# Shaping a nanobody to a Pseudomonas fimbrial-type protein

The surface covered by this nanobody was mostly loop, with a few strand residues and a short helical stretch. It belonged to a fimbrial-type adhesion domain-containing protein from Pseudomonas, and offered a phenylalanine, a proline and valines among many small polar side chains.

Target sequence: MKRQIIAVSLLMVASSVQFANAAASDGTINFTGAITAETCTINVNNNGSSPSVILPTVSTAGMNAVGLTKGSTALNFALTACTGTASNASVFFQGGSGITVNGTVANTAPSGVAATGIALQINDSGNFPVTIGSSNQLTSSLTPIANGNASMAYTVQYVTTNPAPTAGKFAGAVMYSINYQ

Starting nanobody: EVQVVESGGGLVQPGGSLRLSCAASGFSFSTVNVMMAWYRQAPGNQHERVAIITYYGSTYYRDSVKGRFTISRDNAKNTGYLQMNSLKSEDTAVYYCATAARPRGDTGNPPVYWGQGTQVTVSS

Here is the predicted structure of the unmutated complex.
């Protein structure tokens, strides 16, 4: 469904803004999407659809550059009892408060105890980083739904956001929805 | 207006090299927040991820191109690159660049901008 809608959207090439029109408007924003009746039972790490994921405690040793990762932890989505006609599914991790400008999970632990220079990066099953909130998630990491089931293996890991992170606590959250295609 | 233009594609023999460029325009300030990715699509196939350089500068590659392809960027020029060495016939595809930027700490979902693609053909 979204692949078909995306193809139509791609034909609407960046033609909307040449110069400001003094009479009526500064431009047009087009929205394309779909709502489906598809449903599945969702389990994340076998702990329901909204689990708490425990991350390992890791040392700041060797964390002397931006973009280094530690503590890779499974974040597995099991879809069962799927209804409808969708052929594929993926997880869409939603942007918003608690998400950094770089599409990682922000540390929302209290400032007096929080680790600094650390966020969480989610990687998909191909080990590519997910940019949380980005529409690239709609076309990447598609997993077939077979016999009403799909299994989507993600990982989550600490990632350095500056070259001198400090020790402390980490707390964060991300909302998600299932993208059916 | 943000625009993305790919260049550097062409016909090359197996074992050869190409360097693809992805020039992004429409940004008014320099930042290290630019993400850049390369995708490819051969006829009759789904598009596939080839390489990503994250906002943090970390690089990730599809297993079949590791060691042969190198993604990089020049933030001052808003330009990304894909150096493709030791090309094989299975690398034949249209290559697309995708880029996103978040000016001034915007926390919303950044739009992703795609170019029209550049053809890479590896054949004798």
């Amino acid at each position: 469904m979204k692949r078909q809608i995306i193809a139509v959207s791609l034909l609407m090439v960046a033609s909307s803004v040449q110069f400001a029109n003094a009479a009526a408007s500064d431009g047009t924003i087009n929205f394309t999407g779909a709502i489906t009746a598809e449903t599945c039972t969702i389990n994340v790490n076998n702990n329901g659809s909204s689990p708490s994921v425990i991350l390992p405690t890791v040392s700041t040793a060797g964390m002397n550059a931006v973009g280094l990762t530690k503590g890779s932890t499974a974040l597995n989505f099991a879809l069962t009892a799927c209804t409808g006609t969708a052929s594929n599914a993926s997880v869409f991790f939603q942007g918003g408060s608690g998400i950094t400008v770089n599409g990682t999970v922000a540390n929302t632990a209290p400032s007096g105890v929080a680790a600094t220079g650390i966020a969480l990066q989610i990687n998909d099953s191909g080990n590519f980083p997910v940019t949380i909130g980005s529409s690239n998630q709609l076309t990447s990491s598609l997993t077939p739904i077979a016999n009403g089931n799909a299994s989507m293996a993600y990982t989550v890991q600490y990632v350095t956001t500056n070259p001198a992170p400090t020790a402390g606590k980490f707390a964060g959250a991300v909302m998600y929805s299932i993208n059916y295609q | 207006e943000v625009q993305v233009v790919e260049s550097g594609g062409g016909l090359v023999q197996p074992g050869g090299s190409l360097r693809l460029s992805c020039a992004a325009s429409g940004f008014s300030f320099s930042t290290v927040n630019v993400m850049m990715a390369w995708y490819r699509q051969a006829p009759g196939n789904q598009h596939e991820r080839v390489a990503i350089i994250t906002y943090y500068g970390s690089t990730y590659y599809r297993d079949s191109v590791k060691g042969r392809f190198t993604i990089s960027r020049d933030n001052a020029k808003n330009t990304g690159y894909l150096q493709m060495n030791s090309l094989k016939s299975e690398d034949t595809a249209v290559y697309y660049c995708a880029t996103a930027a978040r000016p001034r700490g915007d926390t919303g979902n950044p739009p992703v901008y795609w170019g029209q693609g550049t053809q890479v053909t590896v054949s004798s």

At the outset, binder I52, T54 and Y60 in CDR2, with framework R49 and R62, gathered around target F128 and P129. Numbering is sequential along each chain, not by an antibody scheme. All structures and changes in binding came from computation, not experiment.

## Round 1

T59A+A100D+V112Y altered CDR2 and CDR3. T59 and A100 had no stable contacts, while V112 lay against target N136. The predicted effect was positive, and this design became the incumbent. D100 hydrogen-bonded to target T131 and S134, Y112 stayed on N136, and A59 remained uninvolved. A carboxylate suits those two hydroxyl-bearing residues, although no mutation was tested alone.

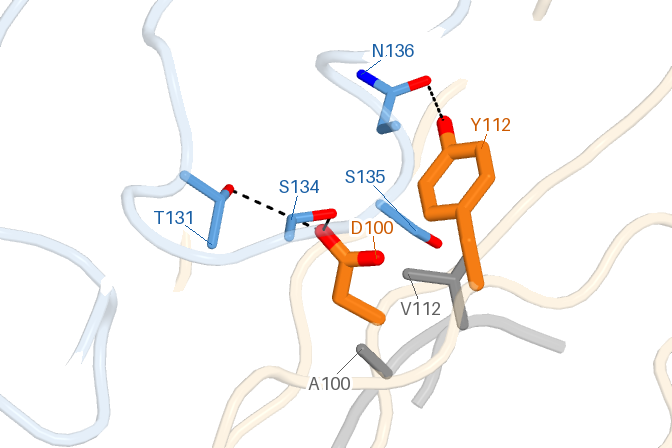
V112Y and A100D beside target T131, S134 and N136, with old side chains gray, new ones orange and target residues blue. Only one of the repeated predictions is pictured each time, with dashes for its possible hydrogen bonds; only those that persist from model to model count as bonds in the text.

## Round 2

I52F changed a CDR2 residue resting on target F128 and P129. Predicted affinity was lower, so isoleucine stayed. F52 reached the same pair, but binder T54 left P129, and binder Y39 and Y56 lost hydrogen bonds to target N136 and T104, respectively. The larger ring probably crowded the interface.

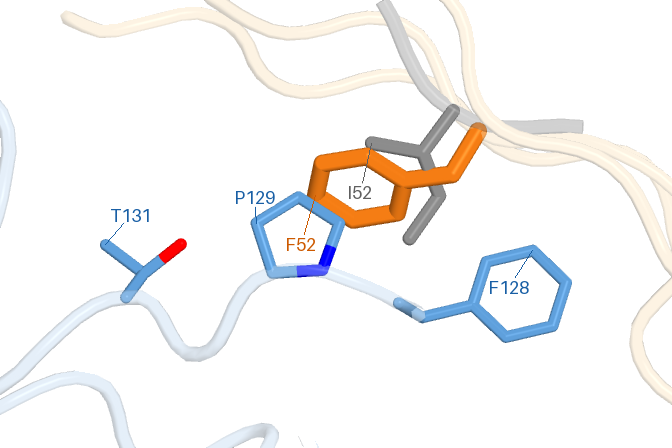
I52F beside target F128, P129 and T131.

## Round 3

Y56N replaced a CDR2 tyrosine that spread across target V66, G67, N102, T104, V159 and T161, hydrogen-bonding to T104. The calculation strongly disfavored it, and it was dropped. No reliable pose emerged. Asparagine was probably too short and polar to cover this partly hydrophobic patch.

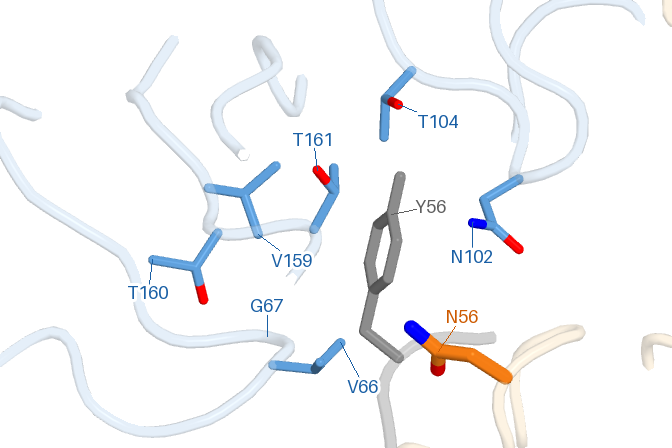
Y56N beside target V66, G67, N102 and T104.

## Round 4

V32Y+V34I+Y55F+P111Y spanned all three CDRs. Only Y55 had steady partners, target N102 and T131. The variant was predicted to bind better and became the incumbent. F55 kept both contacts, suggesting that the hydroxyl was dispensable, and the other three still made none. The contacts did not explain the gain.

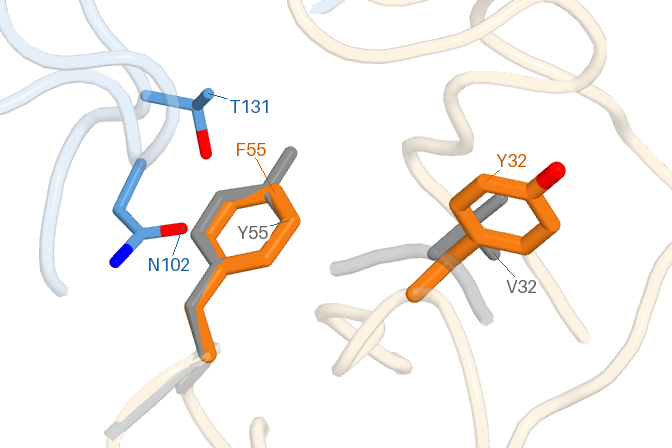
Y55F and V32Y, shown with target N102 and T131.

## Round 5

Next came T54L+Y61H+D100H+P110S. T54 sat on target P129, Y61 grazed F128, and D100 hydrogen-bonded to T131 and S134, which P110 brushed. Predicted affinity was much lower, and the incumbent stood. The variant could not be placed reliably. Losing the carboxylate was one plausible cause among the four changes.

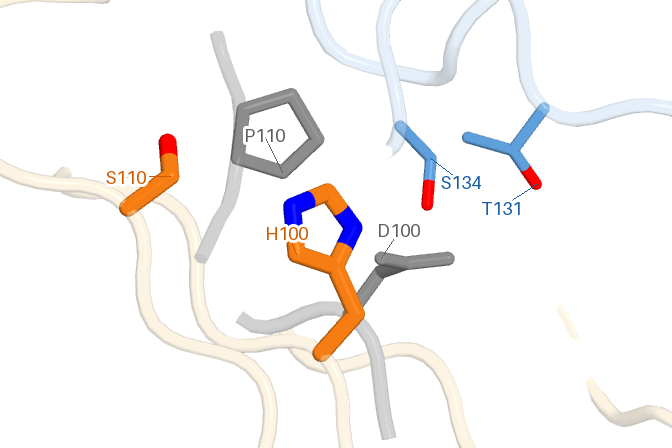
D100H and P110S beside target T131 and S134.

## Round 6

F55Y+Y56D+D100I+Y112V changed four contact residues. F55 met target N102 and T131, Y56 covered the V66 patch, D100 bonded to T131 and S134, and Y112 now hydrogen-bonded to N136. The predicted effect was strongly negative, and nothing was kept. The pose was uncertain, but a charge facing valines and a hydrocarbon facing hydroxyls both seemed poor matches.

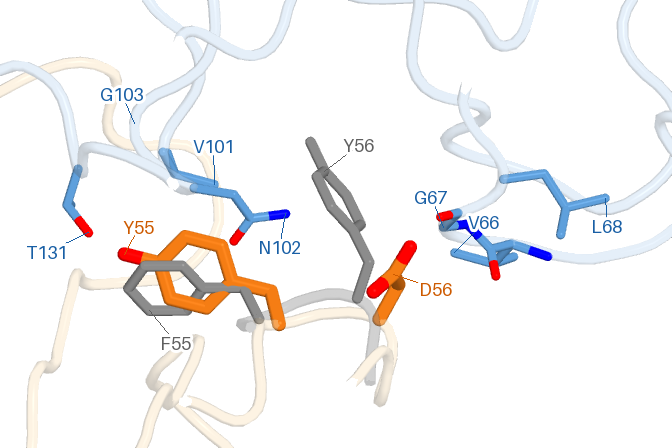
Y56D and F55Y laid onto the earlier design's pose, near target V66, N102 and T131.

## Round 7

Y56R+D100G+D106A+Y112R again replaced the partners of target V66, T131 and N136, along with CDR3's D106, which skimmed target V101. This variant was predicted to bind far worse and was discarded. It had no dependable pose. Glycine could not supply aspartate's side-chain hydrogen bonds, though either arginine might also have mattered.

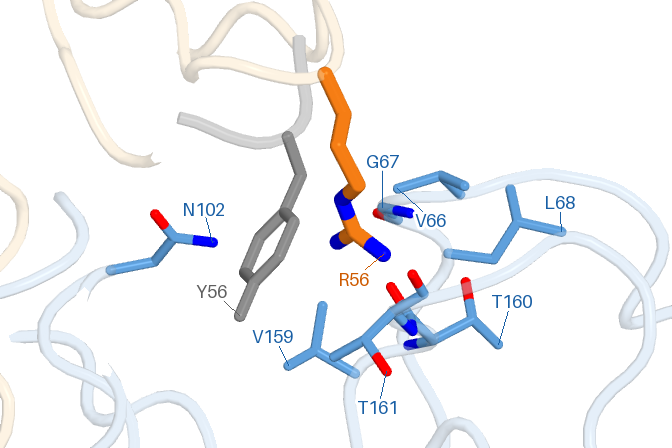
Y56R laid onto the earlier design's pose, near target V66, L68 and N102.

## Round 8

In Y56R+Y61N+N109S+Y112R, the original residues touched the target's V66 patch, F128 (lightly), G133 and N136, respectively. The set was heavily disfavored by the calculation, leaving the incumbent in place. No convincing pose appeared even with binder D100 retained, consistent with a need for Y56 without isolating it.

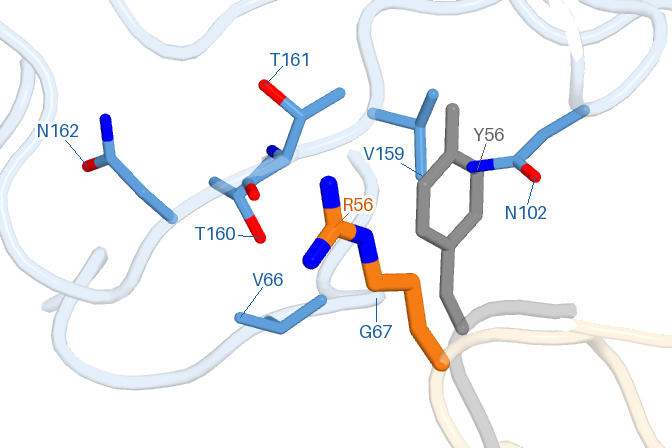
Y56R superimposed on the earlier design's pose, near target V66, V159 and T161.

## Round 9

G105R+T107P+N109D+Y112L stayed within CDR3. G105 and T107 had no regular partners, N109 lay on target G133, and Y112 bonded to N136. Predicted affinity fell sharply, and the set was dropped. R105 and P107 made no steady contacts, while D109 and L112 only grazed target S135 and N136. Binder Y39 and D100 lost hydrogen bonds to N136 and S134, and Y60 left F128, suggesting a disturbance extending beyond the loop.

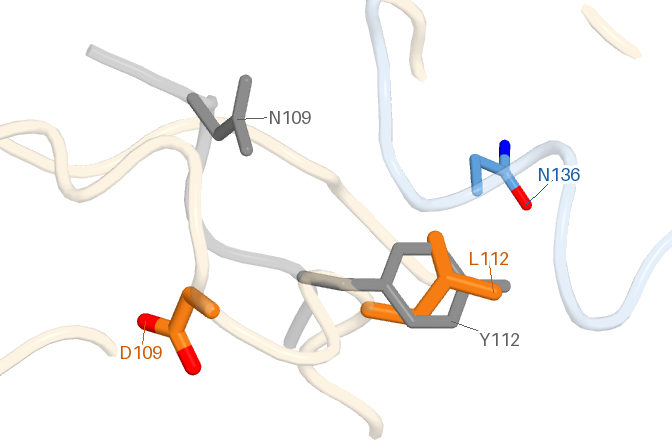
Y112L and N109D near target N136, with the old binder laid onto the new pose.

## Round 10

Y61F removed the hydroxyl from a CDR2 residue in glancing contact with target F128. Predicted binding was essentially unchanged, so the incumbent kept tyrosine. F61 touched F128 just as lightly, implying that the hydroxyl contributed little.

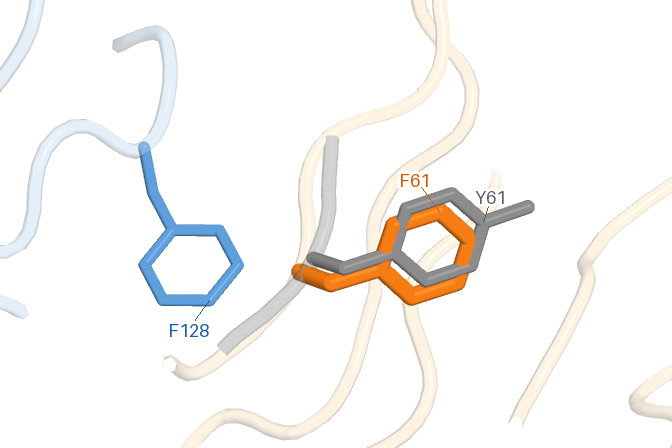
Y61F beside target F128.

## Round 11

M35F+F55N+Y56M+Y112L involved M35 in CDR1, which brushed target T131, and the aromatics on target N102, the V66 patch and N136. The predicted effect was negative, and the incumbent remained. F35 skimmed T131 and N136, N55 hydrogen-bonded to N102, and L112 touched N136 without bonding. M56 retained only target V66 and G67, and that narrower coverage may have contributed.

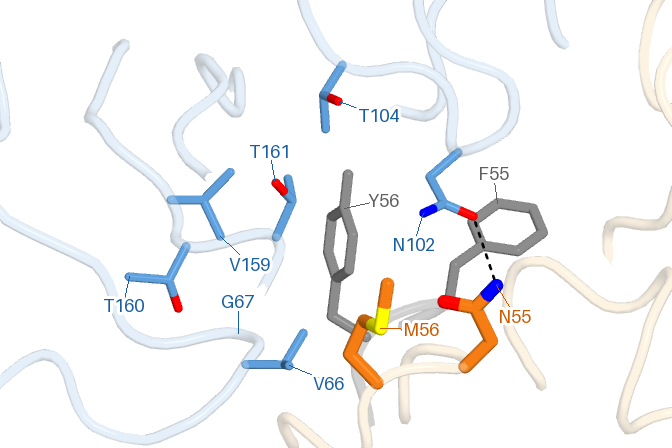
Y56M and F55N beside target V66, G67, N102 and T104.

## Round 12

T54M lengthened a CDR2 side chain lying against target P129. The calculation favored it, making it the incumbent. M54 stayed on P129, where a flexible, nonpolar chain plausibly suited the proline ring better. Its neighbors also rearranged: binder I34 gained target N102 and T131, F55 left T131, and Y56 traded its N102 contact and T104 hydrogen bond for a bond to target Q121.

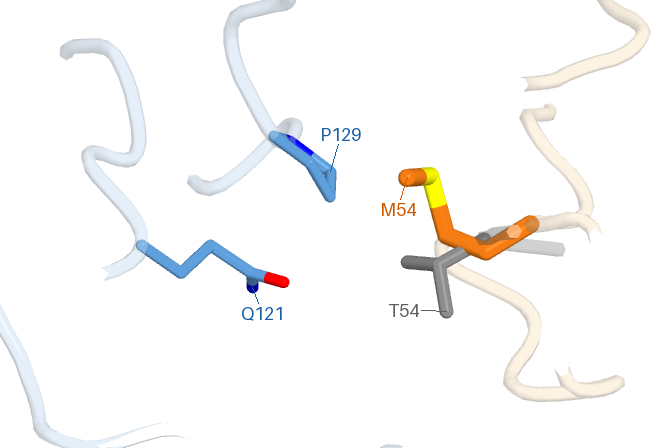
T54M beside target Q121 and P129.

## Round 13

D100H+R102F+N109H+Y112Q replaced four hydrogen-bonding CDR3 residues. D100 engaged target T131 and S134, R102 the V101 backbone, N109 the G133 backbone, and Y112 engaged N136. Predicted binding was far worse, and none was retained. No trustworthy pose remained. Changing so many polar partners together was probably costly, but their shares could not be separated.

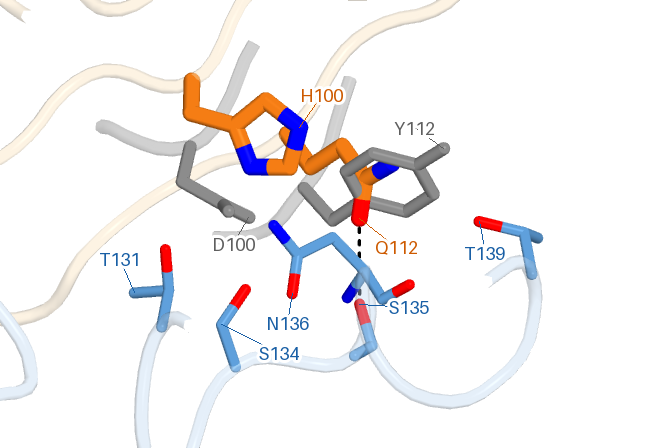
Y112Q and D100H beside target T131, S134 and N136.

## Round 14

S58K+D106S+N109G+Y112A combined one CDR2 and three CDR3 mutations. S58 grazed target G67, D106 now had no steady partner, and N109 and Y112 bonded to G133 and N136. Predicted affinity was higher, and this became the incumbent. K58 brushed target G67 and T69, A112 skimmed S134 through N136, and S106 and G109 made no lasting contacts. Binder D100 gained a hydrogen bond to N136 as Y39 lost its own, while framework Q46 bonded to target N88 and lay against L142. The smaller CDR3 side chains may have let the binder settle differently.

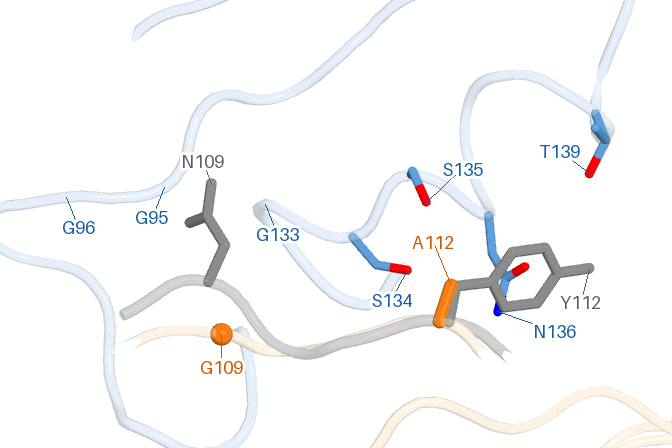
Y112A and N109G beside target G133, S134, S135 and N136.

## Round 15

K58S+Y60M+Y61W+D100E followed. K58 and Y61 lightly touched the target's G67 region and F128, Y60 covered F128 and P129 while bonding to Q121, and D100 bonded to T131, S134 and N136. The calculation strongly disfavored the set, and the incumbent held. The pose shifted: E100 kept the hydrogen bonds, M60 kept the packing without the Q121 bond, W61 grazed F128, and S58 lost contact. Binder I34, Q46 and P110 also lost contacts. Removing the Y60 hydroxyl or lengthening the acid could have moved the binder.

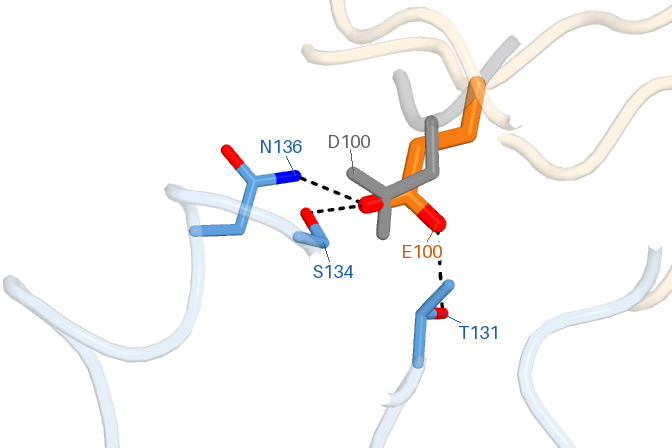
D100E beside target T131, S134 and N136.

## The final design and what the target wants

The best design came from round 14 and was predicted to bind far better than the start, with a confidently modelled interface. It carried V32Y+V34I+T54M+Y55F+S58K+T59A+A100D+D106S+N109G+P111Y+V112A.

Final nanobody: EVQVVESGGGLVQPGGSLRLSCAASGFSFSTYNIMMAWYRQAPGNQHERVAIIMFYGKAYYRDSVKGRFTISRDNAKNTGYLQMNSLKSEDTAVYYCATDARPRGSTGGPYAYWGQGTQVTVSS

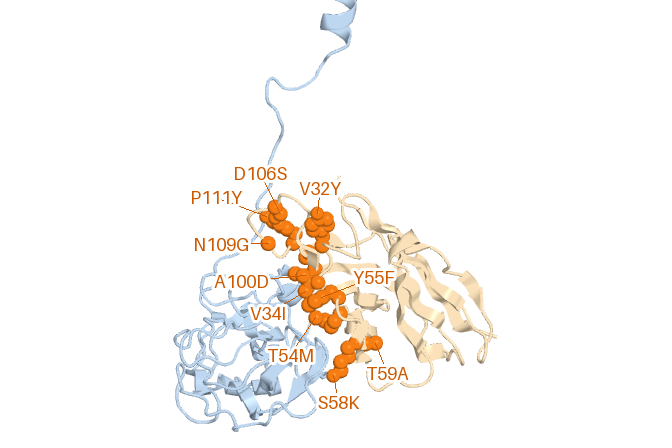
The final complex, with the target pale blue, the binder pale orange and side chains that differ from the start as orange spheres.

The predictions favored a fitted nonpolar cover for target F128 and P129: isoleucine at binder position 52, methionine at 54 and tyrosine at 60, flanked by R49 and R62. They favored tyrosine at 56, lying over target V66 and G67 and joining Y60 in bonding to Q121. On the polar side, the favored designs placed aspartate at 100 by target T131, S134 and N136, and kept binder R102 on the V101 backbone. Evidence for these CDR3 residues and Y60 came only from contacts and combined mutations. Binder positions 109 and 112 tolerated very small residues.

The calculation disfavored phenylalanine at binder position 52 and asparagine at 56 individually, as well as every combination that replaced Y56 or D100.